An arginine on a surface helix, flanked by a glycine-containing loop and a short strand, marks the binding site on this NUDIX hydrolase from Actinomycetes. The binder is a 75-residue, two-helix miniprotein. All structures and effects on binding are computed estimates that have not been tested experimentally.

Target: MNREKIHQAKNFALYSESFSTPKSGEIRKISYVDQPGVAIAVPILQDGSIMLVEQWRPLIGQTLLECPGGKVEKGETPEMGLRRELSEEVGLRPATLRPLGHFYSSVGASTERIHCFVATDFSSADRSVKDKERITLKKFKEAELLDILRTTILPDGKTQIALTSYFSSKGI

Starting binder: NNREQIIAMLRELAQAVKGYLEYLREELEEIKNGKGLSEETRKELIEDIIESLRDFAEYVREMAEAIKKLAEKSQ

Predicted starting complex, target first:
Amino acid sequence: MNREKIHQAKNFALYSESFSTPKSGEIRKISYVDQPGVAIAVPILQDGSIMLVEQWRPLIGQTLLECPGGKVEKGETPEMGLRRELSEEVGLRPATLRPLGHFYSSVGASTERIHCFVATDFSSADRSVKDKERITLKKFKEAELLDILRTTILPDGKTQIALTSYFSSKGI
Amino acid sequence: NNREQIIAMLRELAQAVKGYLEYLREELEEIKNGKGLSEETRKELIEDIIESLRDFAEYVREMAEAIKKLAEKSQ
Repeated sequence: MNREKIHQAKNFALYSESFSTPKSGEIRKISYVDQPGVAIAVPILQDGSIMLVEQWRPLIGQTLLECPGGKVEKGETPEMGLRRELSEEVGLRPATLRPLGHFYSSVGASTERIHCFVATDFSSADRSVKDKERITLKKFKEAELLDILRTTILPDGKTQIALTSYFSSKGI
Repeated sequence: NNREQIIAMLRELAQAVKGYLEYLREELEEIKNGKGLSEETRKELIEDIIESLRDFAEYVREMAEAIKKLAEKSQ
């Protein structure tokens, strides 16, 4: 194994590793971040509205509109982690999670995989105190989100992908 | 159709149980045979397992309650 750990942070590790290219056999040395998966939801409420969140993102100095969700912890499936995060962040427990698929957030630099779901059939839960202070709940009609997606790109790419995938699955 | 939804939730639960048992097996192997682990690191691994077990138990309880509610609505 030629993988060298350069740094261990709380939530990720930085590695340097050599790979052969399949076609030429050329050796490429890549530095990358190994980090846990993420699960996010498009939550569809009983009235047909979509529940999103706004969160201050210190690394870019902006409040961003996002699908709720978070990191999948050790020992969790993506679904288990998503149910925990929805309860904590949004105060909702879905009965139904329909997978939309997954993608890699930055495949040249990170192992991060983002799992996307449509979440429906909610019951209430208590939001965590920490998340109440950090996260603002925002409800949208589908038409409002479609208009946003048709006129701009959302700064949070995983949210753009999940919403677009949801609407595409409906033939819109 | 609550029956299909209940079956889907049971399948999700089965996959979660399978994944959690594999996590425990891997962690116990690391505790038992991990190279260079200090006793403090082994203690930390055990504490992490205990916390994850509490989270897993709560997840199972919540899934069971959700399935129960769906079964009651089908009447």

The arginine is the target's Arg83, which initially meets binder residues Glu12, Tyr59 and Met63. Each step mutates the best binder so far, called the template.

## Step 1: Asp55Gln

Think of Asp55Gln as a large predicted downgrade to binding. Asp55, on the binder's second helix, only grazes target Met80, yet the variant has no reliable placement on the target. So light a contact does not explain the loss.

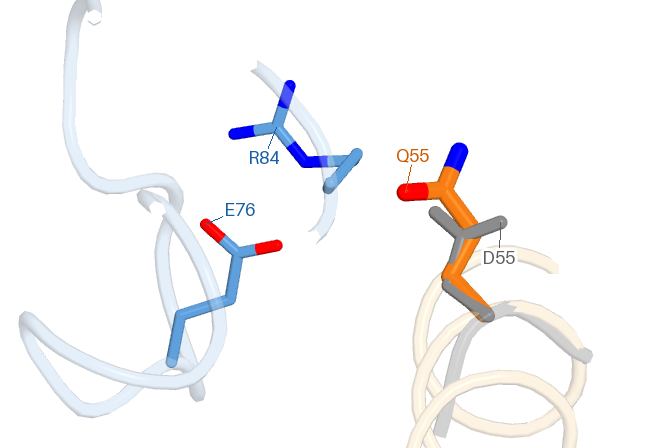
Asp55Gln overlaid on the template's pose near target Glu76 and Arg84, with the old side chain gray, the new one orange and target residues blue. Only one of the repeated predictions is pictured each time, with dashes for its possible hydrogen bonds; the text counts only contacts that most of the models share.

## Step 2: Tyr59Leu

With Tyr59Leu, the complex is expected to be much less stable. The second-helix tyrosine rests against target Met80 and Arg83, whereas the leucine variant finds no dependable pose. Leucine may lack the reach and flat face to cover both side chains.

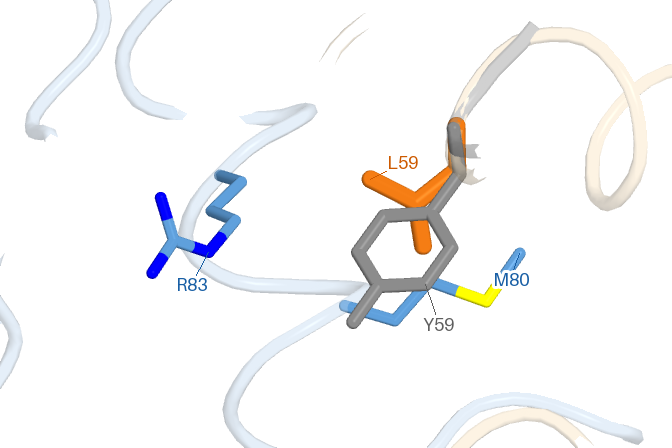
Tyr59Leu overlaid on the template's pose, with target Met80 and Arg83.

## Step 3: Tyr20Met

Tyr20Met yields a binder predicted to be about as good. On the first helix, tyrosine lies against target Gly75, which methionine only brushes. This contact apparently tolerates loosening, but the template keeps tyrosine.

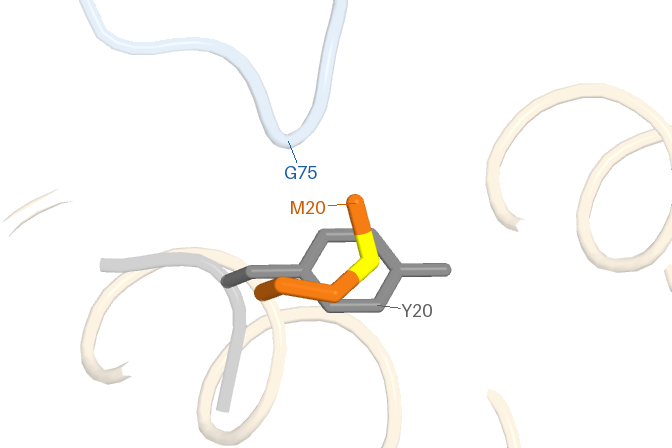
Tyr20Met beside target Gly75.

## Step 4: Ala16Lys

Variant Ala16Lys has far lower predicted affinity than the template. Ala16, on the first helix, lightly touches target Thr77, and lysine leaves the binding mode uncertain. A long, charged side chain may not fit here.

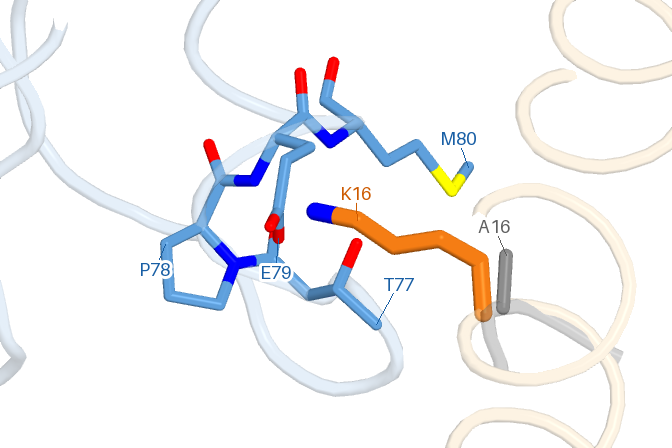
Ala16Lys overlaid on the template's pose, with target Thr77, Pro78, Glu79 and Met80.

## Step 5: Ala66Ile

Ala66Ile counts as a predicted upgrade to binding. The second-helix alanine makes no consistent target contact, while isoleucine reaches Ala95 on the target's strand. The larger branched side chain probably buries more nonpolar surface, and this variant becomes the template.

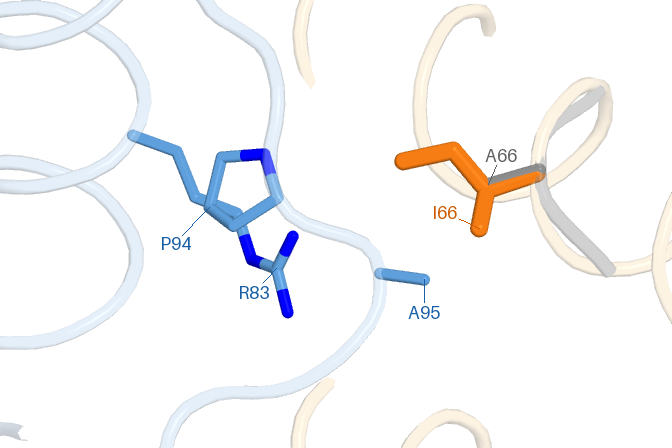
Ala66Ile with target Arg83, Pro94 and Ala95.

## Step 6: Tyr59Trp

If the binder acquires Tyr59Trp, the modeled complex is far less stable. Tyrosine's packing against target Met80 and Arg83 gives way to an unresolved pose. Since leucine also fares badly, the position may need tyrosine's particular shape or hydroxyl, beyond hydrophobicity or aromaticity alone.

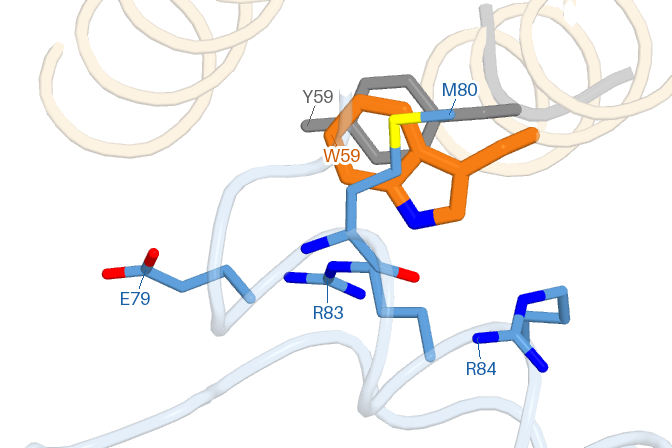
Tyr59Trp overlaid on the template's pose, with target Glu79, Met80, Arg83 and Arg84.

## Step 7: Tyr23Ala

Tyr23Ala is predicted to make a much worse binder. Tyr23, on the first helix, covers target Lys74 and Gly75, and the alanine variant cannot be placed with confidence. Glycine leaves the loop backbone exposed, a surface that a ring can plausibly cover and a methyl group cannot.

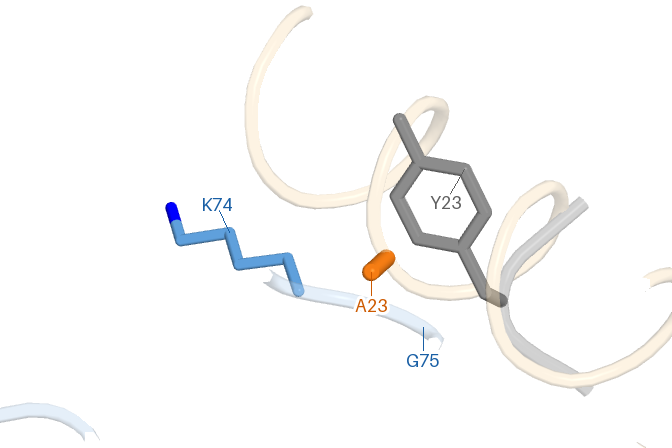
Tyr23Ala with target Lys74 and Gly75.

## Step 8: Tyr23Glu

Computed affinity for Tyr23Glu falls far below the template's. Glutamate could in principle pair with target Lys74, but no reliable pose emerges. Opposite charge seems a poor substitute for the ring's packing against Lys74 and Gly75.

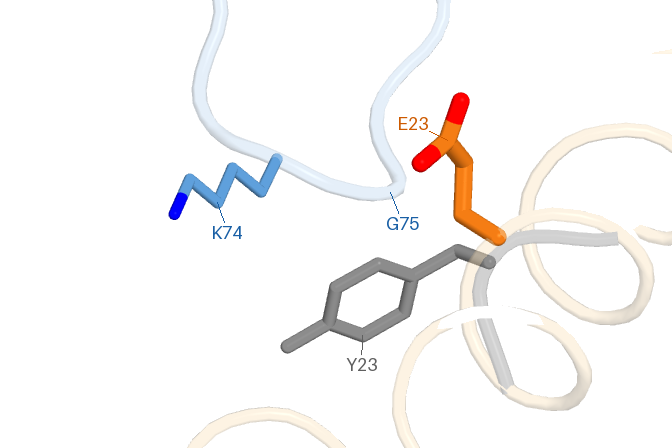
Tyr23Glu overlaid on the template's pose, with target Lys74 and Gly75.

## Step 9: Gly19Lys

Think of Gly19Lys as an upgrade to predicted binding. The first-helix glycine scarcely meets target Gly75, whereas lysine lies along Gly75, Glu76 and Thr77. No salt bridge appears, so added packing is the likelier cause, perhaps helped by lysine's greater helix propensity. The mutation is carried forward, although binder Asp55 now sits near the like-charged target Glu76.

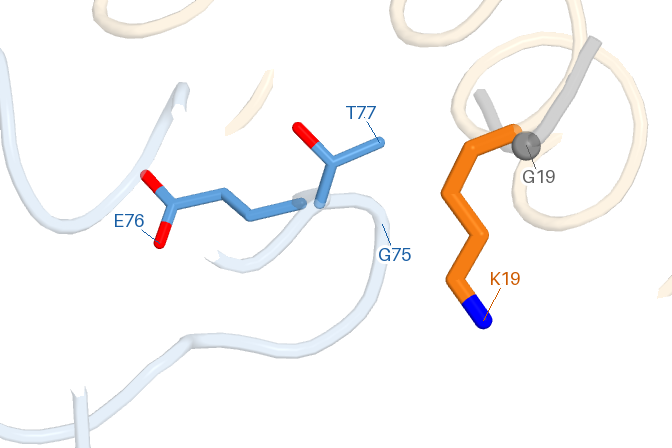
Gly19Lys with target Gly75, Glu76 and Thr77.

## Step 10: Lys69Glu

With Lys69Glu, the complex is expected to be about as stable as before. Either residue, late in the second helix, only skims target Ser123, so charge seems to matter little here. The template keeps lysine.

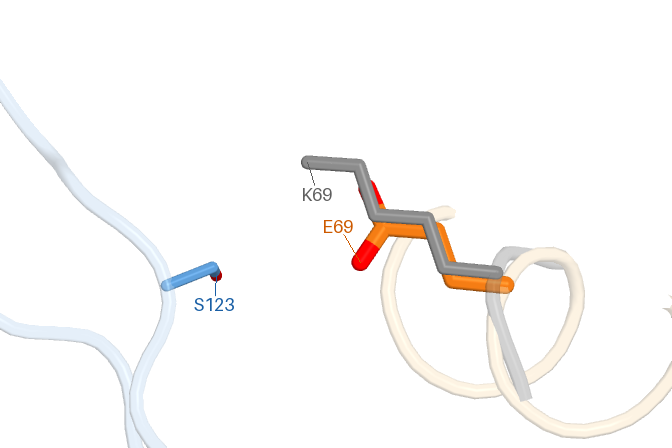
Lys69Glu beside target Ser123.

## Step 11: Glu62Met

Glu62Met gives a worse binder in the predictions. The second-helix glutamate packs against target Arg93 and forms a salt bridge with it. Methionine packs against both Arg83 and Arg93, and binder Glu58 takes up a bridge to Arg93, but these apparently do not repay the lost pairing.

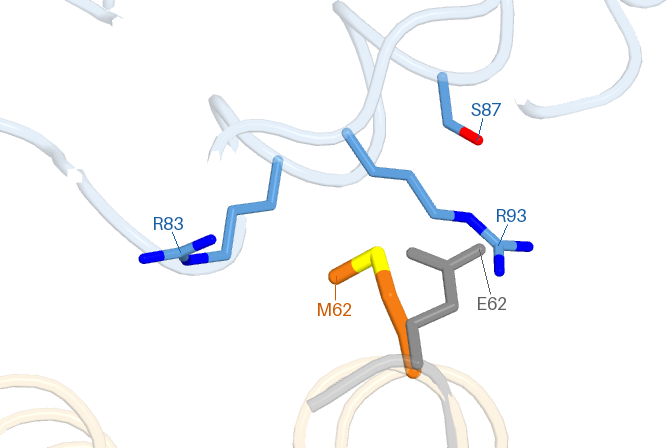
Glu62Met with target Arg83, Ser87 and Arg93.

## Step 12: Tyr23Gln

Variant Tyr23Gln has much lower modeled affinity than the template. Glutamine still touches target Lys74 and Gly75, but binder Tyr20 loses Gly75, Tyr59 loses Arg83, and Asp55 moves away from Glu76. The ring may therefore help seat both binder helices.

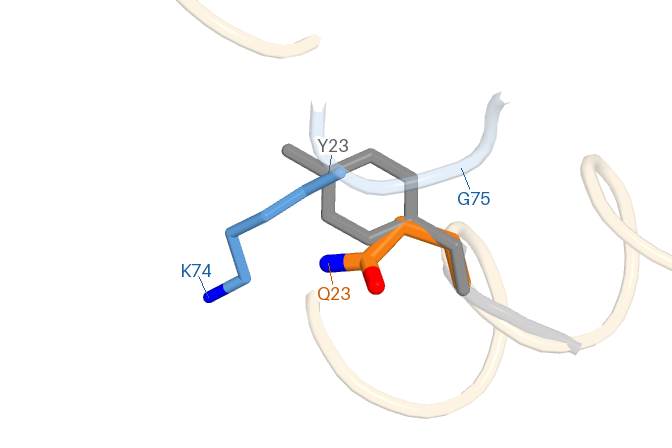
Tyr23Gln with target Lys74 and Gly75.

## Step 13: Gln15Lys

Gln15Lys amounts to a large predicted downgrade. The first-helix glutamine has only marginal contact with target Thr77, yet the lysine variant has no well-defined pose. The contacts leave this result unexplained.

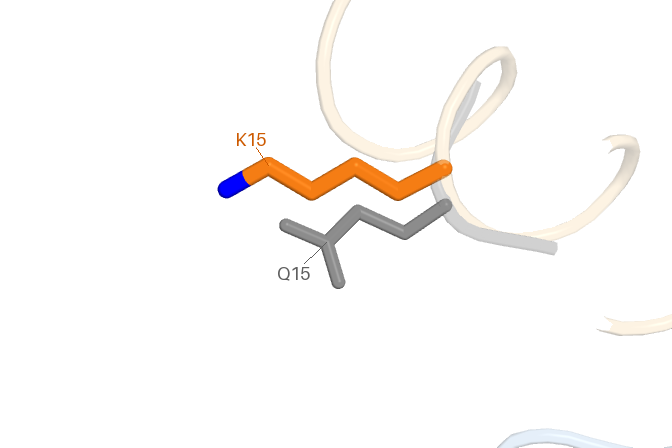
Gln15Lys overlaid on the template's pose, with no target residue close enough to draw.

## Step 14: Arg61Lys

Assuming the binder acquires Arg61Lys, the computed stability of the complex stays about the same. The second-helix arginine sits near the like-charged target Arg93, while lysine makes no lasting target contact. Any repulsion is probably weak, and the template keeps arginine.

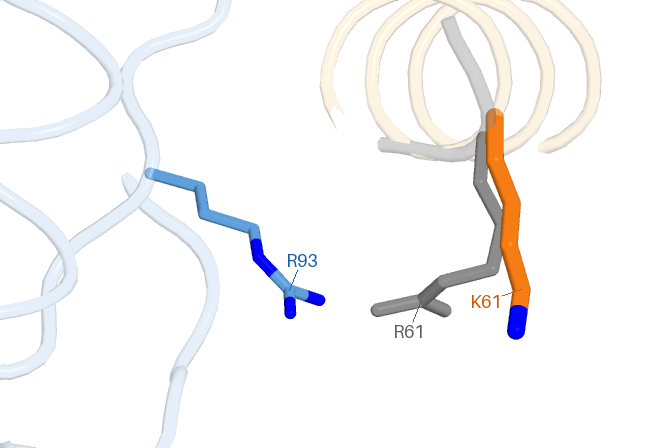
Arg61Lys beside target Arg93.

## Step 15: Tyr23Lys

Tyr23Lys is expected to make a far worse binder. Lysine retains contact with target Lys74 and Gly75, but binder Tyr20 again leaves Gly75 and Asp55 leaves Glu76. Small, acidic, neutral polar and basic replacements all fare badly, which points to loss of the tyrosine ring as the common cause.

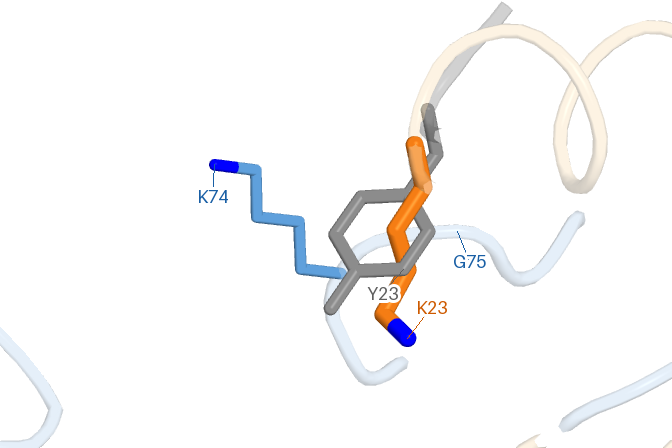
Tyr23Lys with target Lys74 and Gly75.

## Step 16: Ala57Val

Predicted affinity for Ala57Val is similar to the template's. Neither side chain engages the target consistently from this second-helix position, so the extra bulk probably has nothing to bury there. Alanine stays.

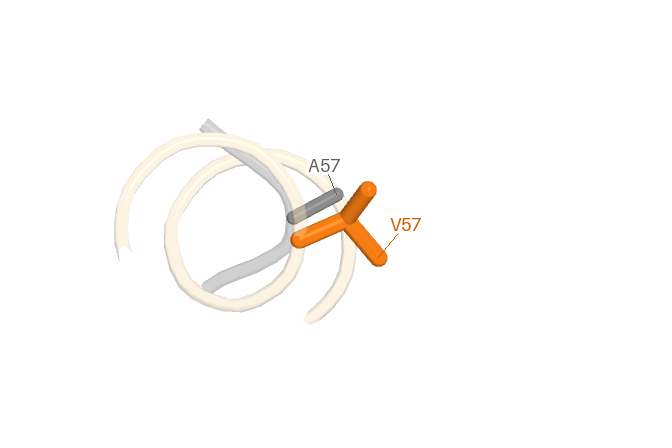
Ala57Val, with no target residue close enough to draw.

## Step 17: Asp55Arg

Think of Asp55Arg as a predicted upgrade to binding. In this template, Asp55 packs against target Arg84 and lies near the like-charged Glu76. Arginine forms a salt bridge with Glu76, hydrogen-bonds to the Lys74 backbone and packs against Glu73 and Arg84. Binder Asp48 also gains a salt bridge to Lys74.

These gains apparently outweigh the new like-charge approach to Arg84, and the mutation is kept. The poor result for glutamine, albeit on an earlier template, suggests that removing the negative charge is not enough.

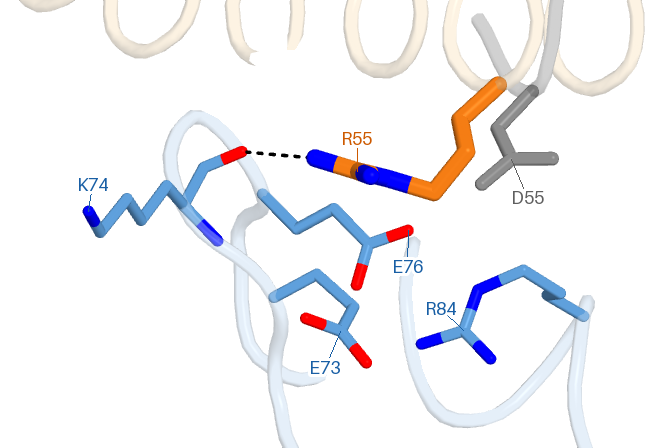
Asp55Arg with target Glu73, Lys74, Glu76 and Arg84.

## The resulting design

The best design combines Gly19Lys, Asp55Arg and Ala66Ile. It is predicted to bind far better than the starting binder, with a confidently modeled interface.

Final binder: NNREQIIAMLRELAQAVKKYLEYLREELEEIKNGKGLSEETRKELIEDIIESLRRFAEYVREMAEIIKKLAEKSQ

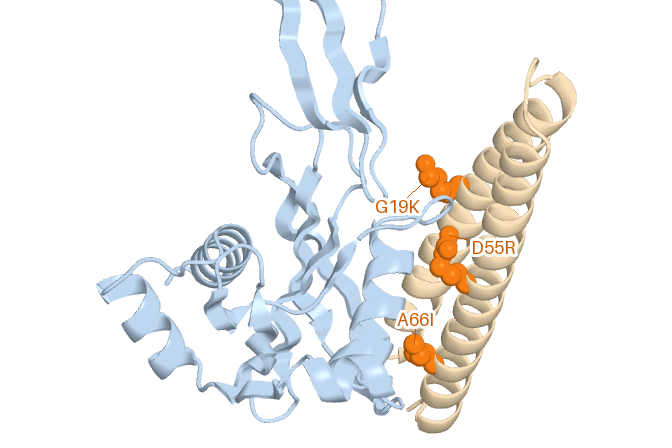
The final complex, with the target pale blue, the binder pale orange and the mutated side chains as orange spheres.

## What this target wants

At the target's loop, the predictions favor tyrosine at binder position 23 over Lys74 and Gly75, lysine at 19 along Glu76 and Thr77, and arginine at 55 to pair with Glu76 and the Lys74 backbone.

At the target's helix, they favor tyrosine at binder position 59 against Met80 and Arg83. Binder Phe56 and Met63 pack alongside it, and Glu12 pairs with Arg83, although none of these is varied.

At the target's strand, they favor a branched hydrophobic residue at binder position 66 against Ala95, and glutamate at 62 opposite Arg93. In the final model, binder Met9 and Leu70 also meet Ala95, Glu65 also bridges to Arg93, and Gln5 hydrogen-bonds to Thr96 and Asp121.

The predictions argue against replacing binder Tyr23 or Tyr59, and against lysine at 15 or 16, glutamine at 55 and methionine at 62. The substitutions tried at 20, 57, 61 and 69 make little predicted difference.